Client: An arginine sits in a loop beside the helices of this site. The target is an HNH nuclease domain-containing protein from Eubacteriales, possibly just one domain: MCFPSDICNYTEAGRTKIHSLQKAIDPWTLQQLMQNPIRGKSAELNDNRISLYVAQRGKCAITGDALELGDMNVHHIIPTHLQGDDRYANLVLLTSDAHKLVHAIQEETVQKYLLKLQNCTIHFQRLNKMRKHAGLSEISTNR

My starting minibinder is: QEEYEEFLRLMVYLVHKKLSRRDRREFLRALVRFFAAGFEKDEEELREAFEEFVEKFSPRIRRELYKAWRRFMRRLRRRRRKKKQ

Structure prediction before any mutation:
Amino acid sequence: MCFPSDICNYTEAGRTKIHSLQKAIDPWTLQQLMQNPIRGKSAELNDNRISLYVAQRGKCAITGDALELGDMNVHHIIPTHLQGDDRYANLVLLTSDAHKLVHAIQEETVQKYLLKLQNCTIHFQRLNKMRKHAGLSEISTNR
Amino acid sequence: QEEYEEFLRLMVYLVHKKLSRRDRREFLRALVRFFAAGFEKDEEELREAFEEFVEKFSPRIRRELYKAWRRFMRRLRRRRRKKKQ
């Protein structure tokens, strides 16, 4: 309800996924996000970034890795060139590596980031939904 | 720690469902202070911060926030008692 429906379902229902993604929200990181808006981005996006950090339990929506200052990207589910806005429902936080995997065009680049992320439990349904909105092919779950 | 996270996530959910964009910024600031206080402050100070936060919501939303608050405080008191031992 504060997320797209698949993200909300992810946090409510998946017992094994919930356990594997239980990481602490860091109070210092929250304060830094509040005090240090991204220059050139809307006030709405910057406010939503804070809410998303809390809602995602301080974790990347695709990999479950901790979101650190310096490795936290606000991703538009519907891209701005396709009329995507800065509303909360259209935004998600990703690590840099997850963000690169979402946008990877070349199969070699896809395999590079799948290898780099091999120790993560990648949420392929979310990844492929974002890739579809970006006009890219799905990535197979079987390696 | 999980108790604070679940409470914060409910508060974020209600903020985005029920408040205008302008009001959300003020409540996000209060929320961040409240979360930081939850690690550093005693129970009375935490209650006062919560009371100040909820007065901006309608009575219906306040009731949901107080339900969540009671659950949170019950778990927090259990955690503090076990840590003391």

Consultant: That is target Arg57, near Arg9 on the binder's first helix. The second helix reaches target Asp47, Met34 and Pro27. All structures and binding changes here are computed predictions, not measurements. Each mutant of the binder is compared with the template, the best design so far.

Client: Does E5L+F35I+A36I outperform the starting binder?

Consultant: Yes, it is predicted to, and becomes the template. Position 5 trades target Ala24 and Ile25 for packing against Arg57. Ile35 keeps target Leu30, exchanging Ile25 and Pro27 for Val54, while Ile36 reaches target Gln31. The pose shifts, and binder Glu2 pairs with the arginine. No single mutation can take the credit.

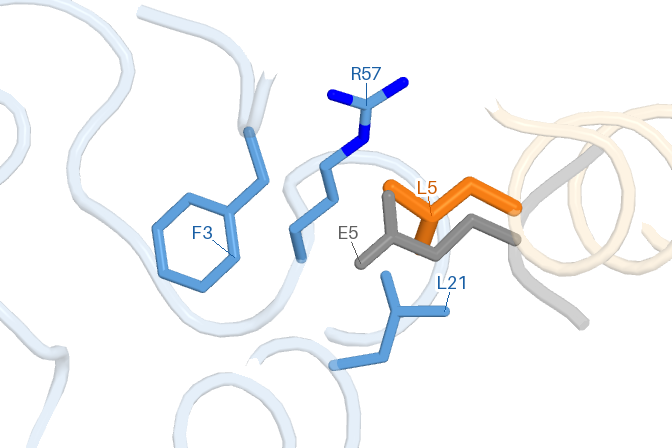
E5L near target Leu21 and Arg57, with the old side chain gray, the new one orange and target residues blue. Here and below, any dashes link polar atoms that lie close in one sampled model; the text goes by what most predictions agree on, which may be fewer bonds.

Client: Does H16W+R24Q strengthen binding?

Consultant: No, predicted binding gets much weaker, with no reliable pose. Template His16 hydrogen-bonds to target Asn48 and Ser51 and packs against Tyr88, whereas binder Arg24 hardly makes contact. Tryptophan may be too bulky there.

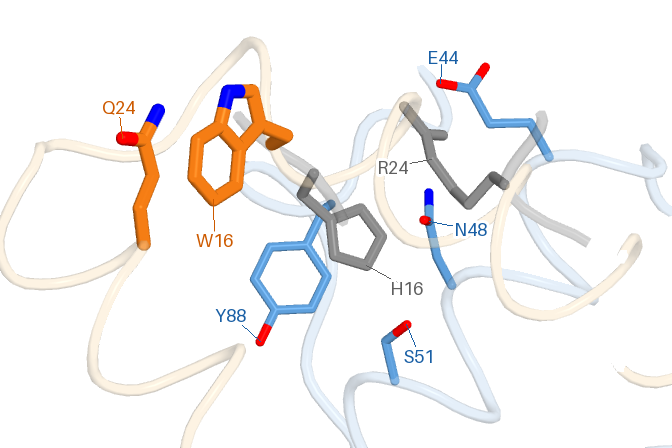
H16W+R24Q overlaid on the template's pose, with target Glu44, Asn48, Ser51 and Tyr88.

Client: Would V12S+R21N+R79A hurt the binder's grip?

Consultant: Yes, it should weaken it greatly, and no dependable complex emerges. Binder Val12 covered target Ser51, Val54 and Tyr88, and binder Arg21 paired with target Glu44. Losing either that nonpolar cover or that charge could matter. Binder Arg79 was marginal.

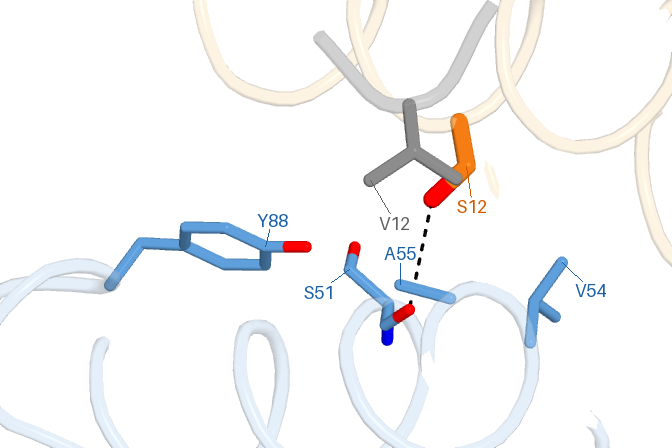
V12S beside target Ser51, Val54 and Tyr88.

Client: Would R75A+K82R make the binder better?

Consultant: Probably not; predicted binding looks unchanged, so the template stays. Neither position, on the binder's fourth helix, holds a lasting contact before or after.

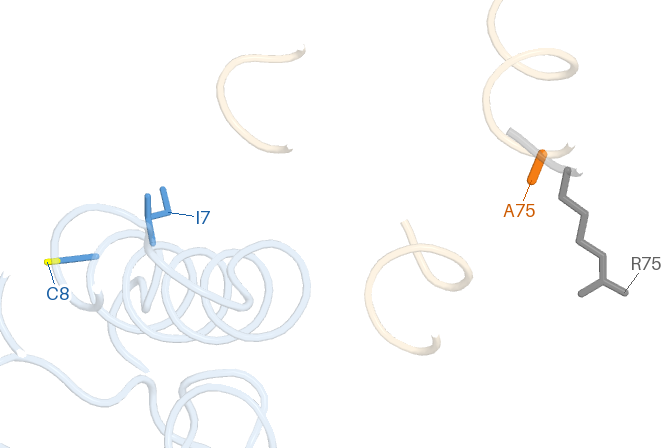
R75A with target Ile7 and Cys8.

Client: Is complex formation favoured or disfavoured by E6D+M11L?

Consultant: Strongly favoured in the prediction, making this the template. Binder Glu6 only grazed target Arg57, but the shorter Asp6 forms a salt bridge with it as the pose shifts. That plausibly helps, though an indirect contribution from binder Leu11, which like the methionine has no steady contact, remains possible.

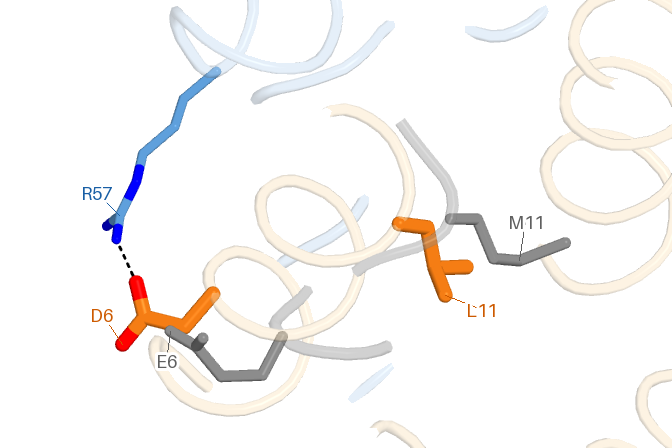
E6D+M11L with target Arg57.

Client: How does D6Q+R21M+K41R affect recognition?

Consultant: Predicted recognition suffers badly. Neutral Gln6 loses target Arg57, and Met21 still packs against target Glu44 but cannot form a salt bridge. Binder position 41 had little contact to lose, so the two missing charge pairs are the likely cause.

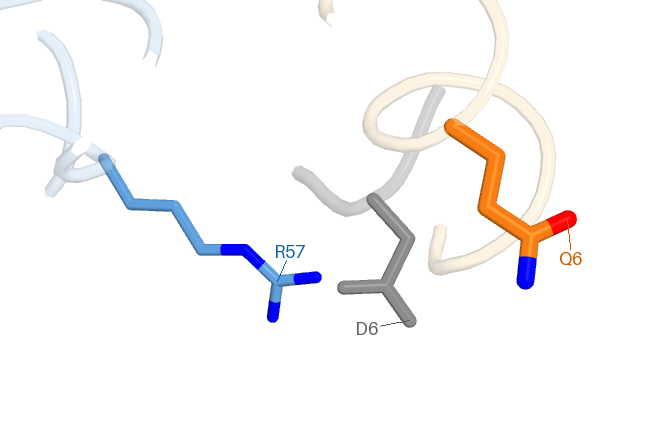
D6Q with target Arg57.

Client: Does R9H+L28H outperform the template?

Consultant: No, it is expected to fall far short. His9 keeps target Ala55. Leu28 packed against target Asp47 and Ile50; His28 gives up Ile50 and hydrogen-bonds to Ser51 and the Asp47 backbone. The pose moves, breaking binder Glu2's salt bridge. New hydrogen bonds apparently do not offset these losses.

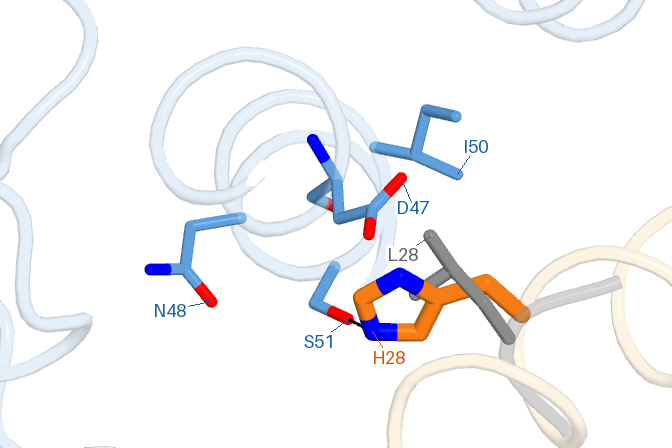
L28H among target Asp47, Ile50 and Ser51.

Client: Does Y4D+L46A strengthen binding?

Consultant: No, modelled binding drops sharply. Asp4 loses the tyrosine's packing against target Leu21, and the shifted pose breaks binder Asp6's salt bridge. Binder Leu46 had no steady target contact, though shrinking it might disturb the fold.

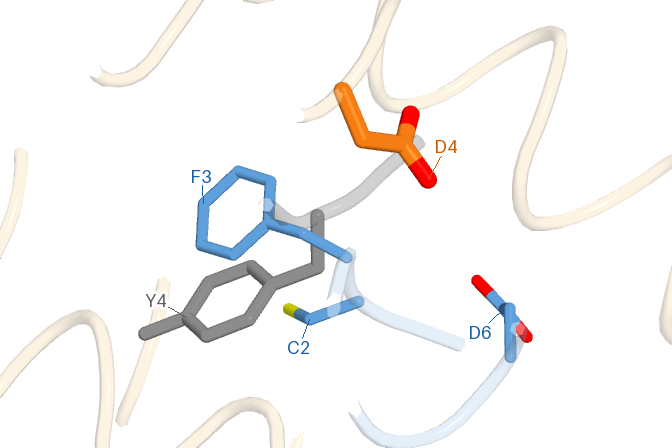
Y4D, with the old binder overlaid on the new pose, near target Cys2, Phe3 and Asp6.

Client: Would H16Q+F39Q+D42Y hurt the grip?

Consultant: No, binding should hold steady, and the template stays. Gln16 keeps target Tyr88 but loses the Ser51 hydrogen bond. Gln39 retains target Pro27 and hydrogen-bonds to Gln22, while Tyr42 gains target Gly14 and Lys17. Gains may be masking losses.

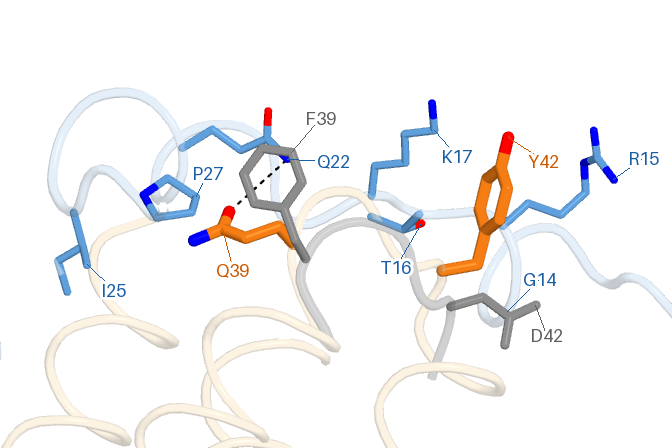
F39Q+D42Y near target Gly14, Lys17, Gln22 and Pro27.

Client: Would Q1L+L5P make the binder better?

Consultant: Probably not; the prediction looks far worse. Position 1 loses its backbone hydrogen bond to target Lys17. Leu5 touched target Leu21, Ala24, Ile25 and Arg57; Pro5 keeps only the last. Both salt bridges to that arginine vanish, perhaps because proline distorts the first helix.

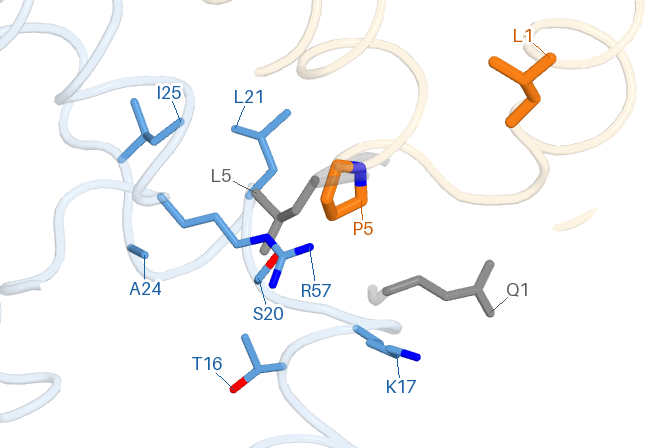
Q1L+L5P near target Lys17, Ala24, Ile25 and Arg57.

Client: Is complex formation favoured or disfavoured by R29Y+F39H?

Consultant: Favoured, as modelled, and this becomes the template. Tyr29 packs against target Met34, as the arginine did, while His39 keeps target Pro27 and releases Gln22. Aromatic rings often suit methionine, but the contacts alone do not explain the gain.

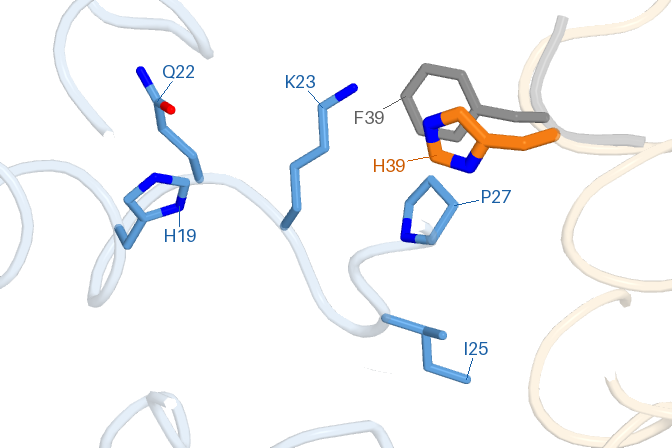
F39H near target Gln22 and Pro27.

Client: What does R9L+H16Y do to recognition?

Consultant: It is predicted to suffer greatly, with no trustworthy pose. Binder Arg9 packed against target Ala55, and removing its like charge near Arg57 does not rescue this mutant. As with tryptophan, a large ring at binder position 16 may crowd target Ser51 and Tyr88.

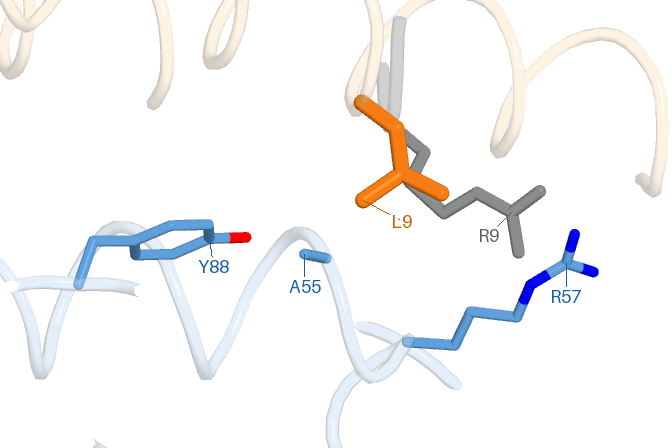
R9L overlaid on the template's pose, with target Ala55, Arg57 and Tyr88.

Client: Does L8G+Y29N outperform the template?

Consultant: No, it is predicted to do far worse. Asn29 still touches target Met34, and binder Leu8 only brushed target Ile25 and Val54. Glycine may loosen the first helix: the pose shifts and binder Leu5 leaves target Arg57.

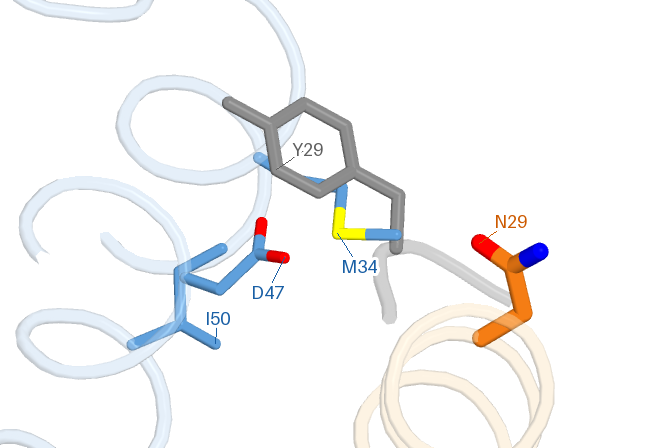
Y29N beside target Met34, Asp47 and Ile50.

Client: Does D6S+V32A strengthen binding?

Consultant: No, computed binding is much weaker and the pose uncertain. Serine lacks the charge that paired binder Asp6 with target Arg57, and alanine offers less surface than Val32 laid against target Leu30 and Met34. Either could be responsible.

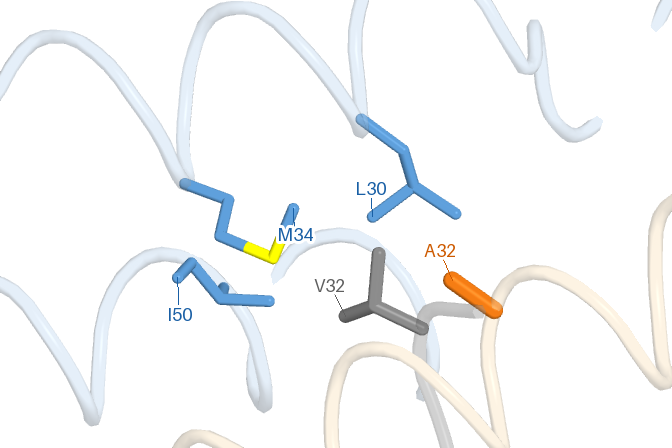
V32A overlaid on the template's pose, with target Leu30, Met34 and Ile50.

Client: Would L5D+L28K+I36E hurt the grip?

Consultant: Yes, it should weaken it severely; no convincing pose appears. Charges replace three nonpolar side chains that covered target Ala24, Ile25, Ile50 and Pro27, among others. Burying charge there is probably costly, even with opposite charges nearby.

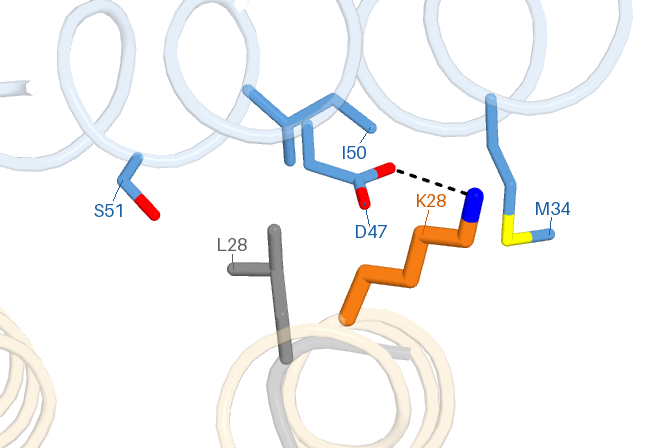
L28K near target Asp47, Ile50 and Ser51.

Client: Would L5A+Y29W make the binder better?

Consultant: Probably not; the prediction looks worse. Trp29 maintains contact with target Met34, but Ala5 keeps only target Arg57, losing Ala24 and Ile25. Binder Tyr4 and Leu8 gain packing in the shifted pose, apparently too little to compensate.

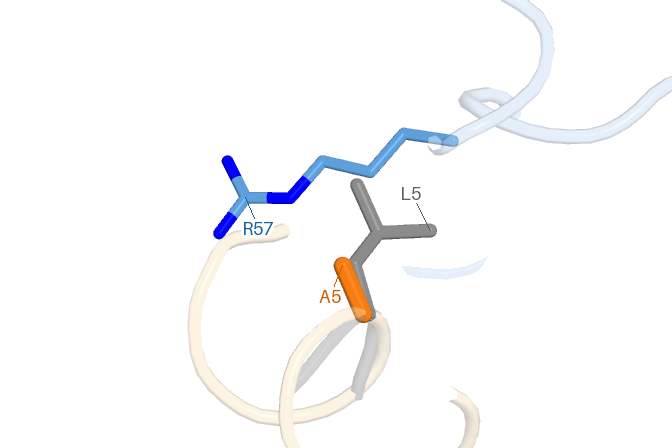
L5A, with the old binder overlaid on the new pose, beside target Arg57.

Client: Is complex formation favoured or disfavoured by L8F+R25E?

Consultant: Strongly disfavoured in the prediction, with the binder's placement unresolved. Binder Arg25 formed a salt bridge with target Asp47, which glutamate would probably repel. Phenylalanine might also crowd target Ile25 and Val54, which leucine only skimmed.

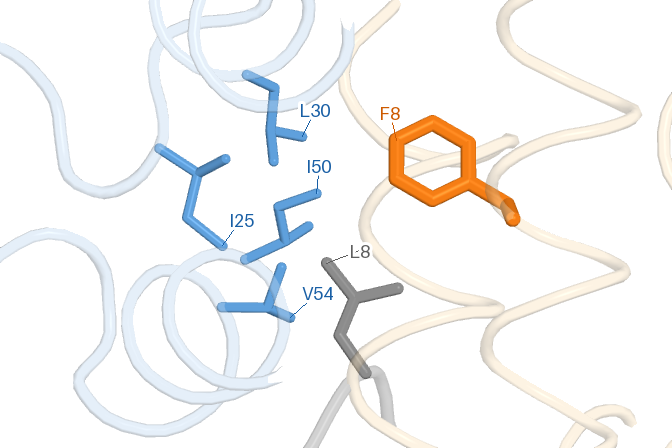
L8F overlaid on the template's pose, with target Ile25, Leu30, Ile50 and Val54.

Client: Which design comes out best?

Consultant: The one carrying E5L+E6D+M11L+R29Y+F35I+A36I+F39H, predicted to bind far better than the start, with a confidently modelled interface: QEEYLDFLRLLVYLVHKKLSRRDRREFLYALVRFIIAGHEKDEEELREAFEEFVEKFSPRIRRELYKAWRRFMRRLRRRRRKKKQ

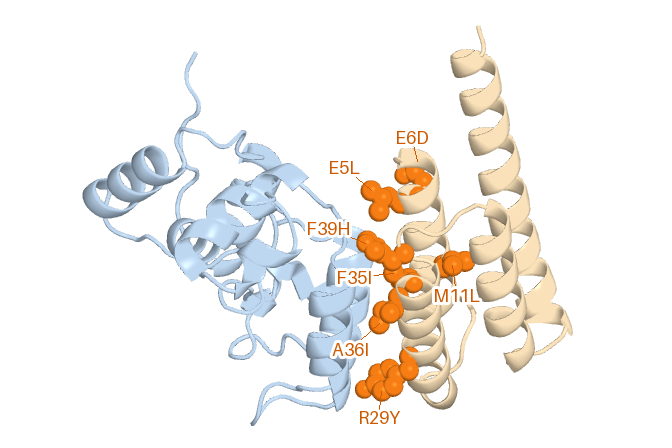
The final complex, with the target pale blue, the binder pale orange and changed side chains as orange spheres.

Client: So what does this target want?

Consultant: The predictions favour nonpolar packing flanked by matched charges. Binder Leu5, Val12, Leu28, Val32, Ile35 and Ile36 cover a surface including target Ile25, Pro27, Leu30, Ile50 and Val54. Binder Glu2 and Asp6 pair with target Arg57, and binder Arg21 and Arg25 with target Glu44 and Asp47. Modestly sized, polar His16 suits target Ser51 and Tyr88, while binder Tyr29 and His39 rest on target Met34 and Pro27.

The predictions argue against removing those charges, shrinking the nonpolar side chains or making them polar, large rings at binder position 16, and proline or glycine in the first helix. Because mutations always came together, each single-position preference remains an inference.